# Exploring a minibinder for a PsbP C-terminal domain protein

The starting design is a 63-residue minibinder that meets its target with an N-terminal loop and two helices. The target is a PsbP C-terminal domain-containing protein from an Acidobacteriota bacterium. Every structure and binding outcome here is computed, not measured.

Target sequence: MRPSNLLLFVFLLFCAAATSGQQKRVSAPTPAAAKRPAAPAAGATRAIDTSRWKIYRSKKYEFEVKYPEAWIVNPGSGTGVDFIAIAKPYEAGEPHIAVTLAIQPNENPKKLSVKEWFAAQLRRLKATPESQGSVTIGGQPGMFMENTNNFGTQHDTFTLLHETDVLSFSYTRPGPFDPTCAAIVSSFRIVK

Starting binder: MKLPFLGILNREEQVEAIKEYIRSELGDDPEFDALLDAVENGDDTELVDAYHRARWLVFEQNQ

Folding the sequences together gives this model.
Amino acid sequence: MRPSNLLLFVFLLFCAAATSGQQKRVSAPTPAAAKRPAAPAAGATRAIDTSRWKIYRSKKYEFEVKYPEAWIVNPGSGTGVDFIAIAKPYEAGEPHIAVTLAIQPNENPKKLSVKEWFAAQLRRLKATPESQGSVTIGGQPGMFMENTNNFGTQHDTFTLLHETDVLSFSYTRPGPFDPTCAAIVSSFRIVK
Amino acid sequence: MKLPFLGILNREEQVEAIKEYIRSELGDDPEFDALLDAVENGDDTELVDAYHRARWLVFEQNQ
Repeated sequence: MRPSNLLLFVFLLFCAAATSGQQKRVSAPTPAAAKRPAAPAAGATRAIDTSRWKIYRSKKYEFEVKYPEAWIVNPGSGTGVDFIAIAKPYEAGEPHIAVTLAIQPNENPKKLSVKEWFAAQLRRLKATPESQGSVTIGGQPGMFMENTNNFGTQHDTFTLLHETDVLSFSYTRPGPFDPTCAAIVSSFRIVK
Repeated sequence: MKLPFLGILNREEQVEAIKEYIRSELGDDPEFDALLDAVENGDDTELVDAYHRARWLVFEQNQ
């Protein structure tokens, strides 16, 4: 990260960068980066009350997610991949994209389980995530991974729609709205 | 464009994925040539900045 960046350019990018599901990159491995804080125990953290949140509903893919009342949802173009951005408004500027949903049609044509599909993607990319695991999302199987790179520590969660389509949620950890982003992802549910 | 995989992509793969995102969402307009150049030829900071600029432009276009 360059400290001598253009103030105007940096301001715009900082606003977008901070919310594109990305926390500011760590510039070097630190004891904190090498040693994650223990994940909060179930029920040990301050749970986010989502009862007054707004609902984004996809009729096409038959799901819902919740998001904070003051936040903004911006659907993608729909050209082969549907991108849905959930953005936190800046007090002084442009919205920060906090969570991205991507729906990739027919990326699982063999109807693999999400675990098998995820493993196949890692083999194809010859990639090893820093962390990964199984998760239940919307009452169905999912996989997550976390990776740190020049974009920050990204959290990705994957599940299947209609066996053949892949839905993913992406956001950056840690960040000023990290618990909120996790709550958005956890609010996902299949609707019929 | 497969945005969900940026976290595990190497830099060359990130560049290609982000270029495809820009072309598919913003189109092939010369006004985005500087953005594509920053993705292709920039350092790590410039790549990240260009990606976030692209994400913001797509967000703005869809308002």

In the binder's loop, F5 rests on target M145 and F158, while the backbone of L6 and G7 hydrogen bonds to target N149. Helices 1 and 3 gather around target F151. Further along helix 3, F59 lies against a largely nonpolar target patch including I72, A85 and I97.

Each candidate is compared with the reference, the best design so far.

## 1. G to Y at position 7

When G to Y at position 7 is modeled, the complex is destabilized. The glycine backbone hydrogen bonds to target N149, but the tyrosine candidate has no reliable placement. The loop may need glycine's small size or backbone freedom.

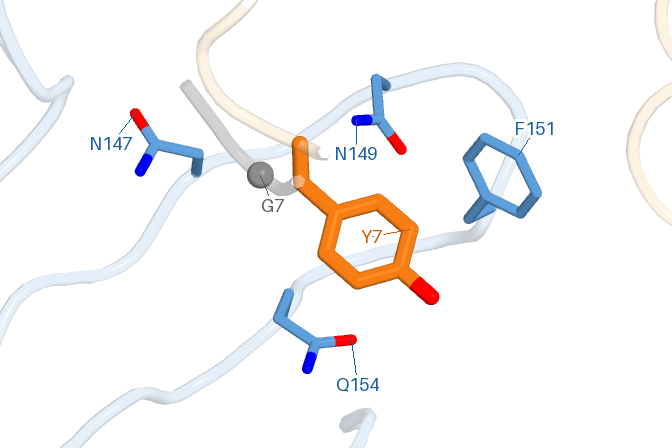
G to Y at position 7 near target N147 and N149, with the old side chain gray, the new one orange and target residues blue. Dashes in these pictures mark polar contacts in a single prediction; some don't hold up in repeat predictions, and the text doesn't count them.

## 2. I to F at position 8

With I to F at position 8, the binder is predicted to bind worse. Isoleucine nestles against target A127, M145 and N147. The candidate's pose is uncertain, and a rigid ring may be too bulky here.

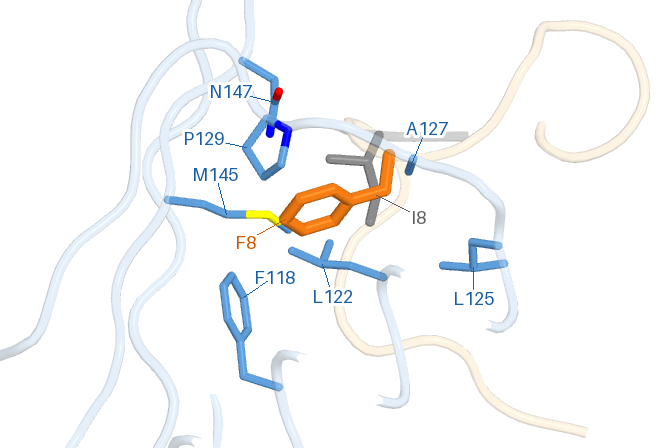
I to F at position 8, overlaid on the earlier pose, near target A127, M145 and N147.

## 3. F to Y at position 5, D to L at position 44

In this model, F to Y at position 5 with D to L at position 44 appears to leave binding far worse. The reference's contacts are F5 with target M145 and F158, and D44 with target N150. The candidate finds no dependable pose. Burying a hydroxyl or losing a polar group could each be costly.

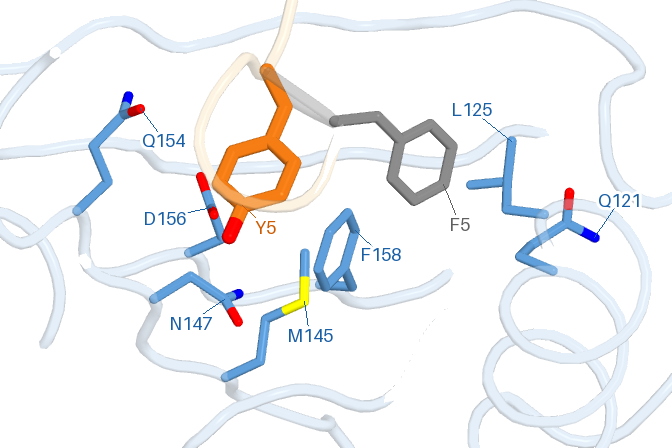
F to Y at position 5, overlaid on the earlier pose, near target M145 and F158.

## 4. F to A at position 5, Q to D at position 14

With F to A at position 5 and Q to D at position 14, the predicted grip is much looser. Alanine removes the ring lying on target M145 and F158, while aspartate puts a charge where glutamine meets target F151. Either might explain why no convincing pose emerges.

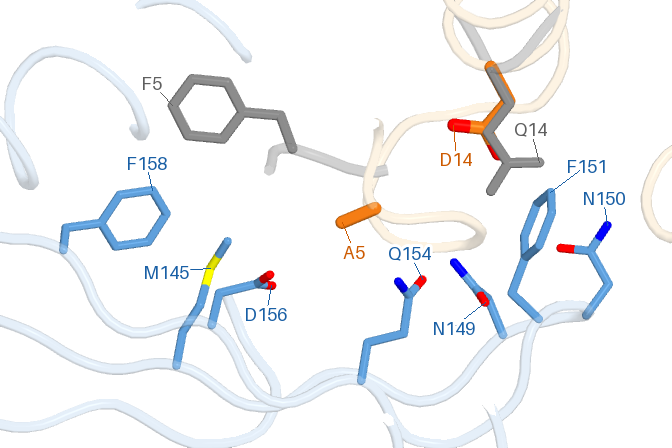
F to A at position 5 and Q to D at position 14, overlaid on the earlier pose, near target M145, F151 and F158.

## 5. E to F at position 13, V to L at position 48

For E to F at position 13 with V to L at position 48, predicted binding moves downward. Binder E13 has no lasting target contact, whereas V48 sits against target N150 and F151. Leucine might crowd that spot, but the pose is unresolved and neither replacement is isolated.

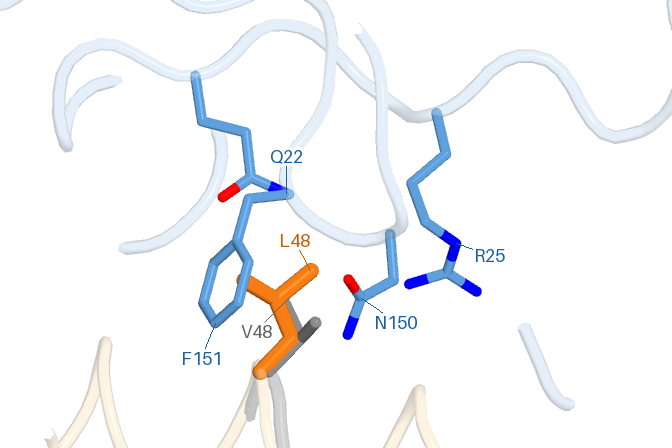
V to L at position 48, overlaid on the earlier pose, near target N150 and F151.

## 6. G to Q at position 7

The binder with G to Q at position 7 is predicted to underperform the reference. Like tyrosine, flexible glutamine yields no trustworthy pose, suggesting that the backbone's approach to target N149 is easiest without a side chain.

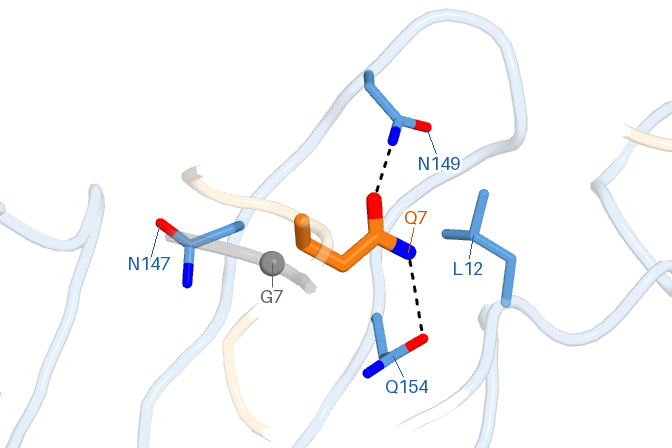
G to Q at position 7 near target N147, N149 and Q154.

## 7. F to M at position 5, Q to D at position 63

Modeling F to M at position 5 with Q to D at position 63 destabilizes the complex and leaves its arrangement uncertain. Methionine is hydrophobic but offers target M145 and F158 no flat ring. Binder Q63 only grazes target I72 and N74, so position 5 is the likelier cause, though unproven.

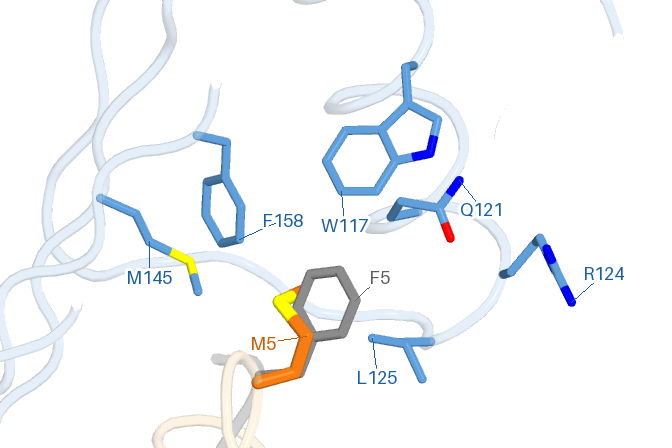
F to M at position 5 near target W117, M145 and F158.

## 8. F to M at position 59

With F to M at position 59, the binder plausibly binds about the same. Phenylalanine covers target I72, N74, A85, A87, P95 and I97, with a backbone hydrogen bond to N74. Methionine meets just N74 and I84 in a shifted pose. A new salt bridge from binder R55 to target D82 may compensate. The reference stays.

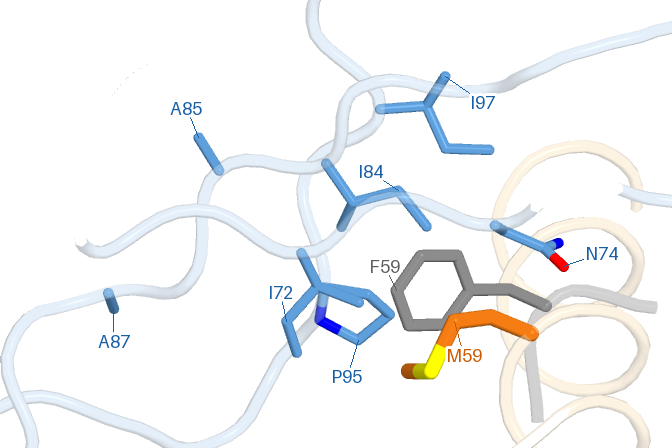
F to M at position 59 near target I72, N74, I84 and I97.

## 9. S to R at position 24

In this model, S to R at position 24 appears to improve binding. The pose shifts, but neither side chain in this helix 1 position touches the target consistently, so contacts do not explain the gain. This candidate becomes the reference.

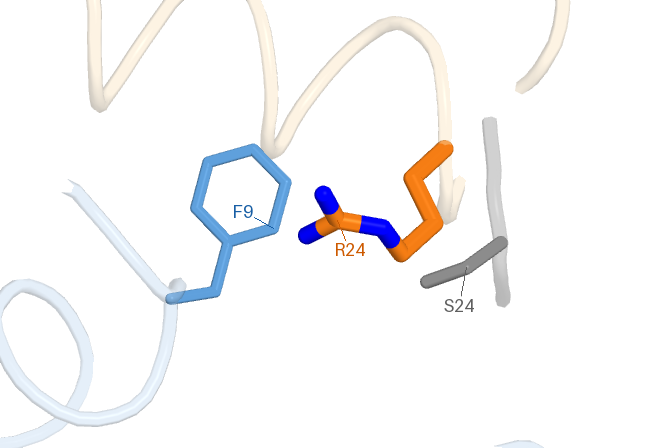
S to R at position 24, shown with target F9.

## 10. M to P at position 1, I to V at position 8

With M to P at position 1 and I to V at position 8, the predicted grip is much tighter. Proline rests against target E107, replacing methionine's backbone hydrogen bond. Valine keeps isoleucine's current contacts with target A127, P129 and N147 and adds M145.

As the pose shifts, binder F5 also reaches target W117, F118 and Q121. A smaller neighbor or a stiffer terminus may help seat that ring, but the effects cannot be separated. Both replacements carry forward.

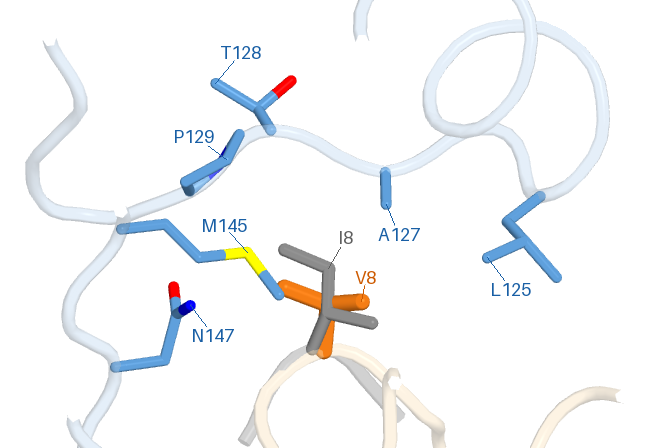
I to V at position 8 near target A127, P129, M145 and N147.

## 11. H to R at position 52, R to G at position 55

For H to R at position 52 with R to G at position 55, predicted binding falls sharply. Position 52 has no steady target contact either way. Binder R55 lies along target I97 and hydrogen bonds to T100, while glycine merely brushes I97. The pose moves, and binder F59 loses target P95. Glycine, which also tends to weaken helices, is the likelier culprit.

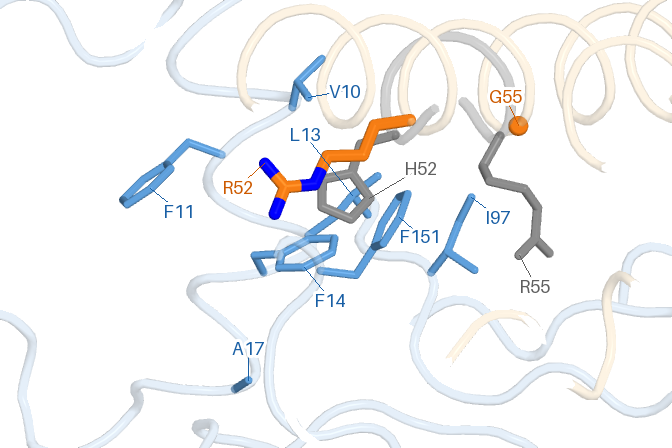
H to R at position 52 and R to G at position 55, shown with target I97 and F151.

## 12. E to D at position 25

The binder with E to D at position 25 roughly matches the reference in predicted binding. Glutamate hydrogen bonds to target S77, while the shorter aspartate only skims S77 and F83 in a shifted pose. That bond seems dispensable here, and the reference is unchanged.

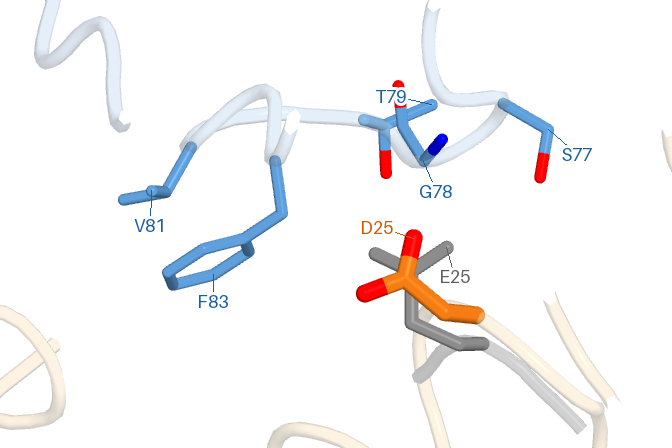
E to D at position 25 near target S77 and F83.

## 13. F to I at position 5

When F to I at position 5 is modeled, the complex is strongly destabilized, with no reliable pose. The reference's ring touches target W117, F118, Q121, L125, M145 and F158. This lone replacement suggests that the pocket needs phenylalanine's shape as well as its hydrophobicity, consistent with the earlier paired replacements.

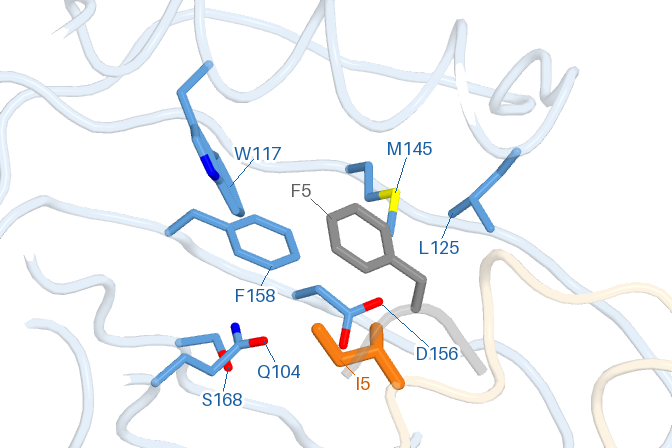
F to I at position 5, overlaid on the earlier pose, near target W117, L125, M145 and F158.

## 14. V to F at position 48

With V to F at position 48, the binder is expected to bind far worse. The ring keeps valine's contact with target F151 but loses N150. Although binder R55 gains packing on target T100, L6 leaves target F151, and both L6 and G7 lose their backbone bonds to target N149. Extra bulk seems to dislodge the loop.

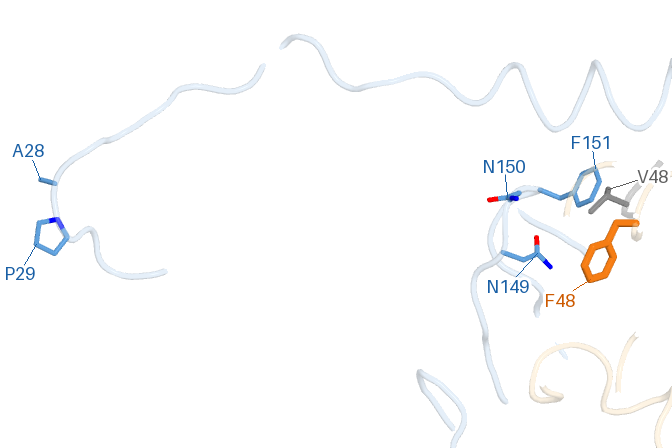
V to F at position 48 near target N149, N150 and F151.

## 15. L to F at position 6

In this model, L to F at position 6 appears to weaken binding greatly. Both side chains touch target F151, but the pose shifts and positions 6 and 7 lose their backbone bonds to target N149. Binder Q14 also loses a hydrogen bond to target N150. A new contact between binder F5 and target L122 apparently cannot offset these losses.

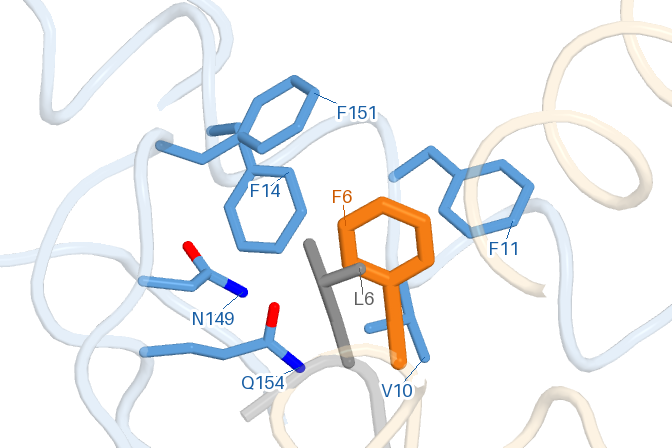
L to F at position 6 near target N149 and F151.

## 16. W to Y at position 56

With W to Y at position 56, the predicted grip is tighter. Tryptophan leans on target E94 and P95. In a shifted pose, tyrosine packs against E94 and I97 and hydrogen bonds to the P95 backbone. A slimmer ring with a hydroxyl may suit this partly polar edge. This candidate becomes the reference.

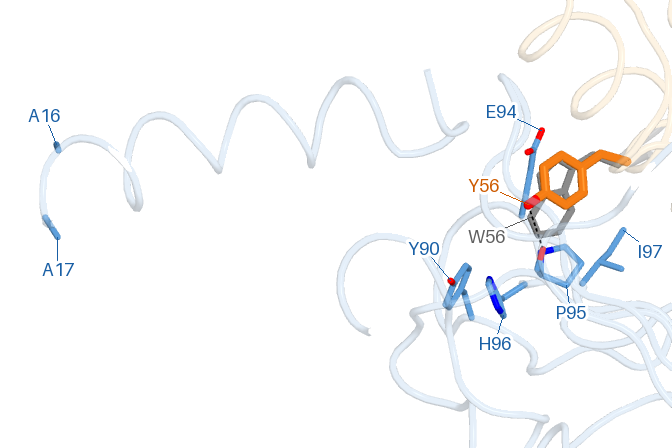
W to Y at position 56 near target E94, P95 and I97.

## 17. R to M at position 24, E to D at position 25

For R to M at position 24 with E to D at position 25, predicted binding declines. Methionine loses arginine's faint contact with target V81 and F83, and aspartate gives up the hydrogen bond to target S77. Binder Y56 trades packing on target I97 for P95, while binder Y21 and N62 gain target S77 and P75, respectively. Aspartate alone made little difference in an earlier reference, which tentatively implicates losing R24.

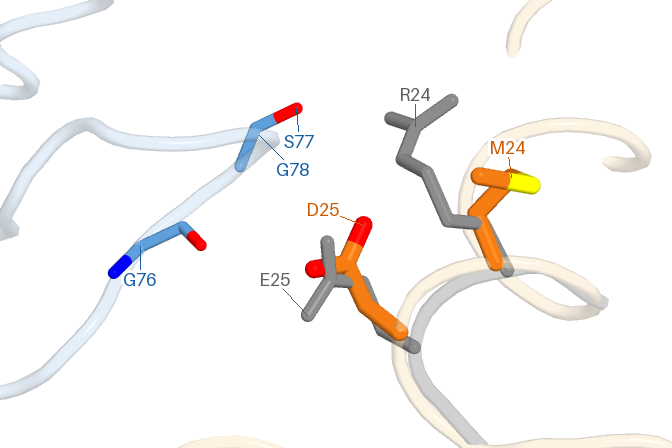
R to M at position 24 and E to D at position 25 near target G76, S77 and G78, with the old binder overlaid on the new pose.

## What this target wants from a binder

Candidate 16 is the best overall, with a confidently modeled interface and far better predicted binding than the start. It carries M to P at position 1, I to V at position 8, S to R at position 24 and W to Y at position 56.

Final binder: PKLPFLGVLNREEQVEAIKEYIRRELGDDPEFDALLDAVENGDDTELVDAYHRARYLVFEQNQ

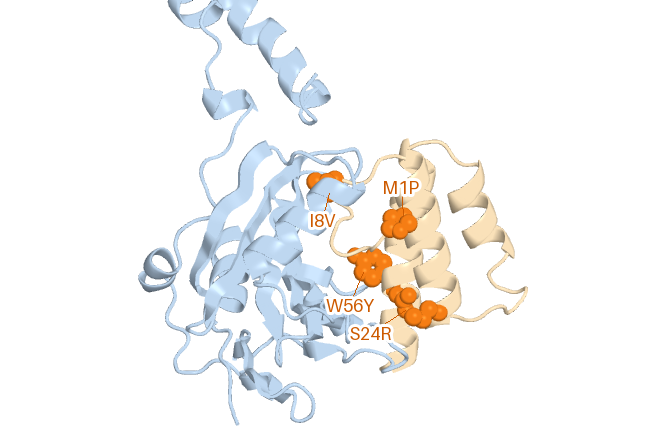
The final complex, with the target pale blue, the binder pale orange and side chains that differ from the start as orange spheres.

The predictions favor phenylalanine at binder position 5, seated among target W117, F118, M145 and F158. They favor leucine at 6 and glycine at 7, preserving the backbone bonds to target N149. A compact hydrophobic residue suits position 8, with valine tested only alongside proline at 1.

On helix 3, they favor valine at 48 beside target N150 and F151, and tyrosine at 56 for its bond to target P95. Arginine at 55, reaching target I97 and T100, is probably worth keeping. Binder F59 covers a broad patch, though methionine is tolerated. On helix 1, arginine is preferred at 24 for unclear reasons.

The predictions argue against replacing binder F5 or G7, and against large rings at 6, 8 or 48, where added bulk seems to unsettle the binding loop.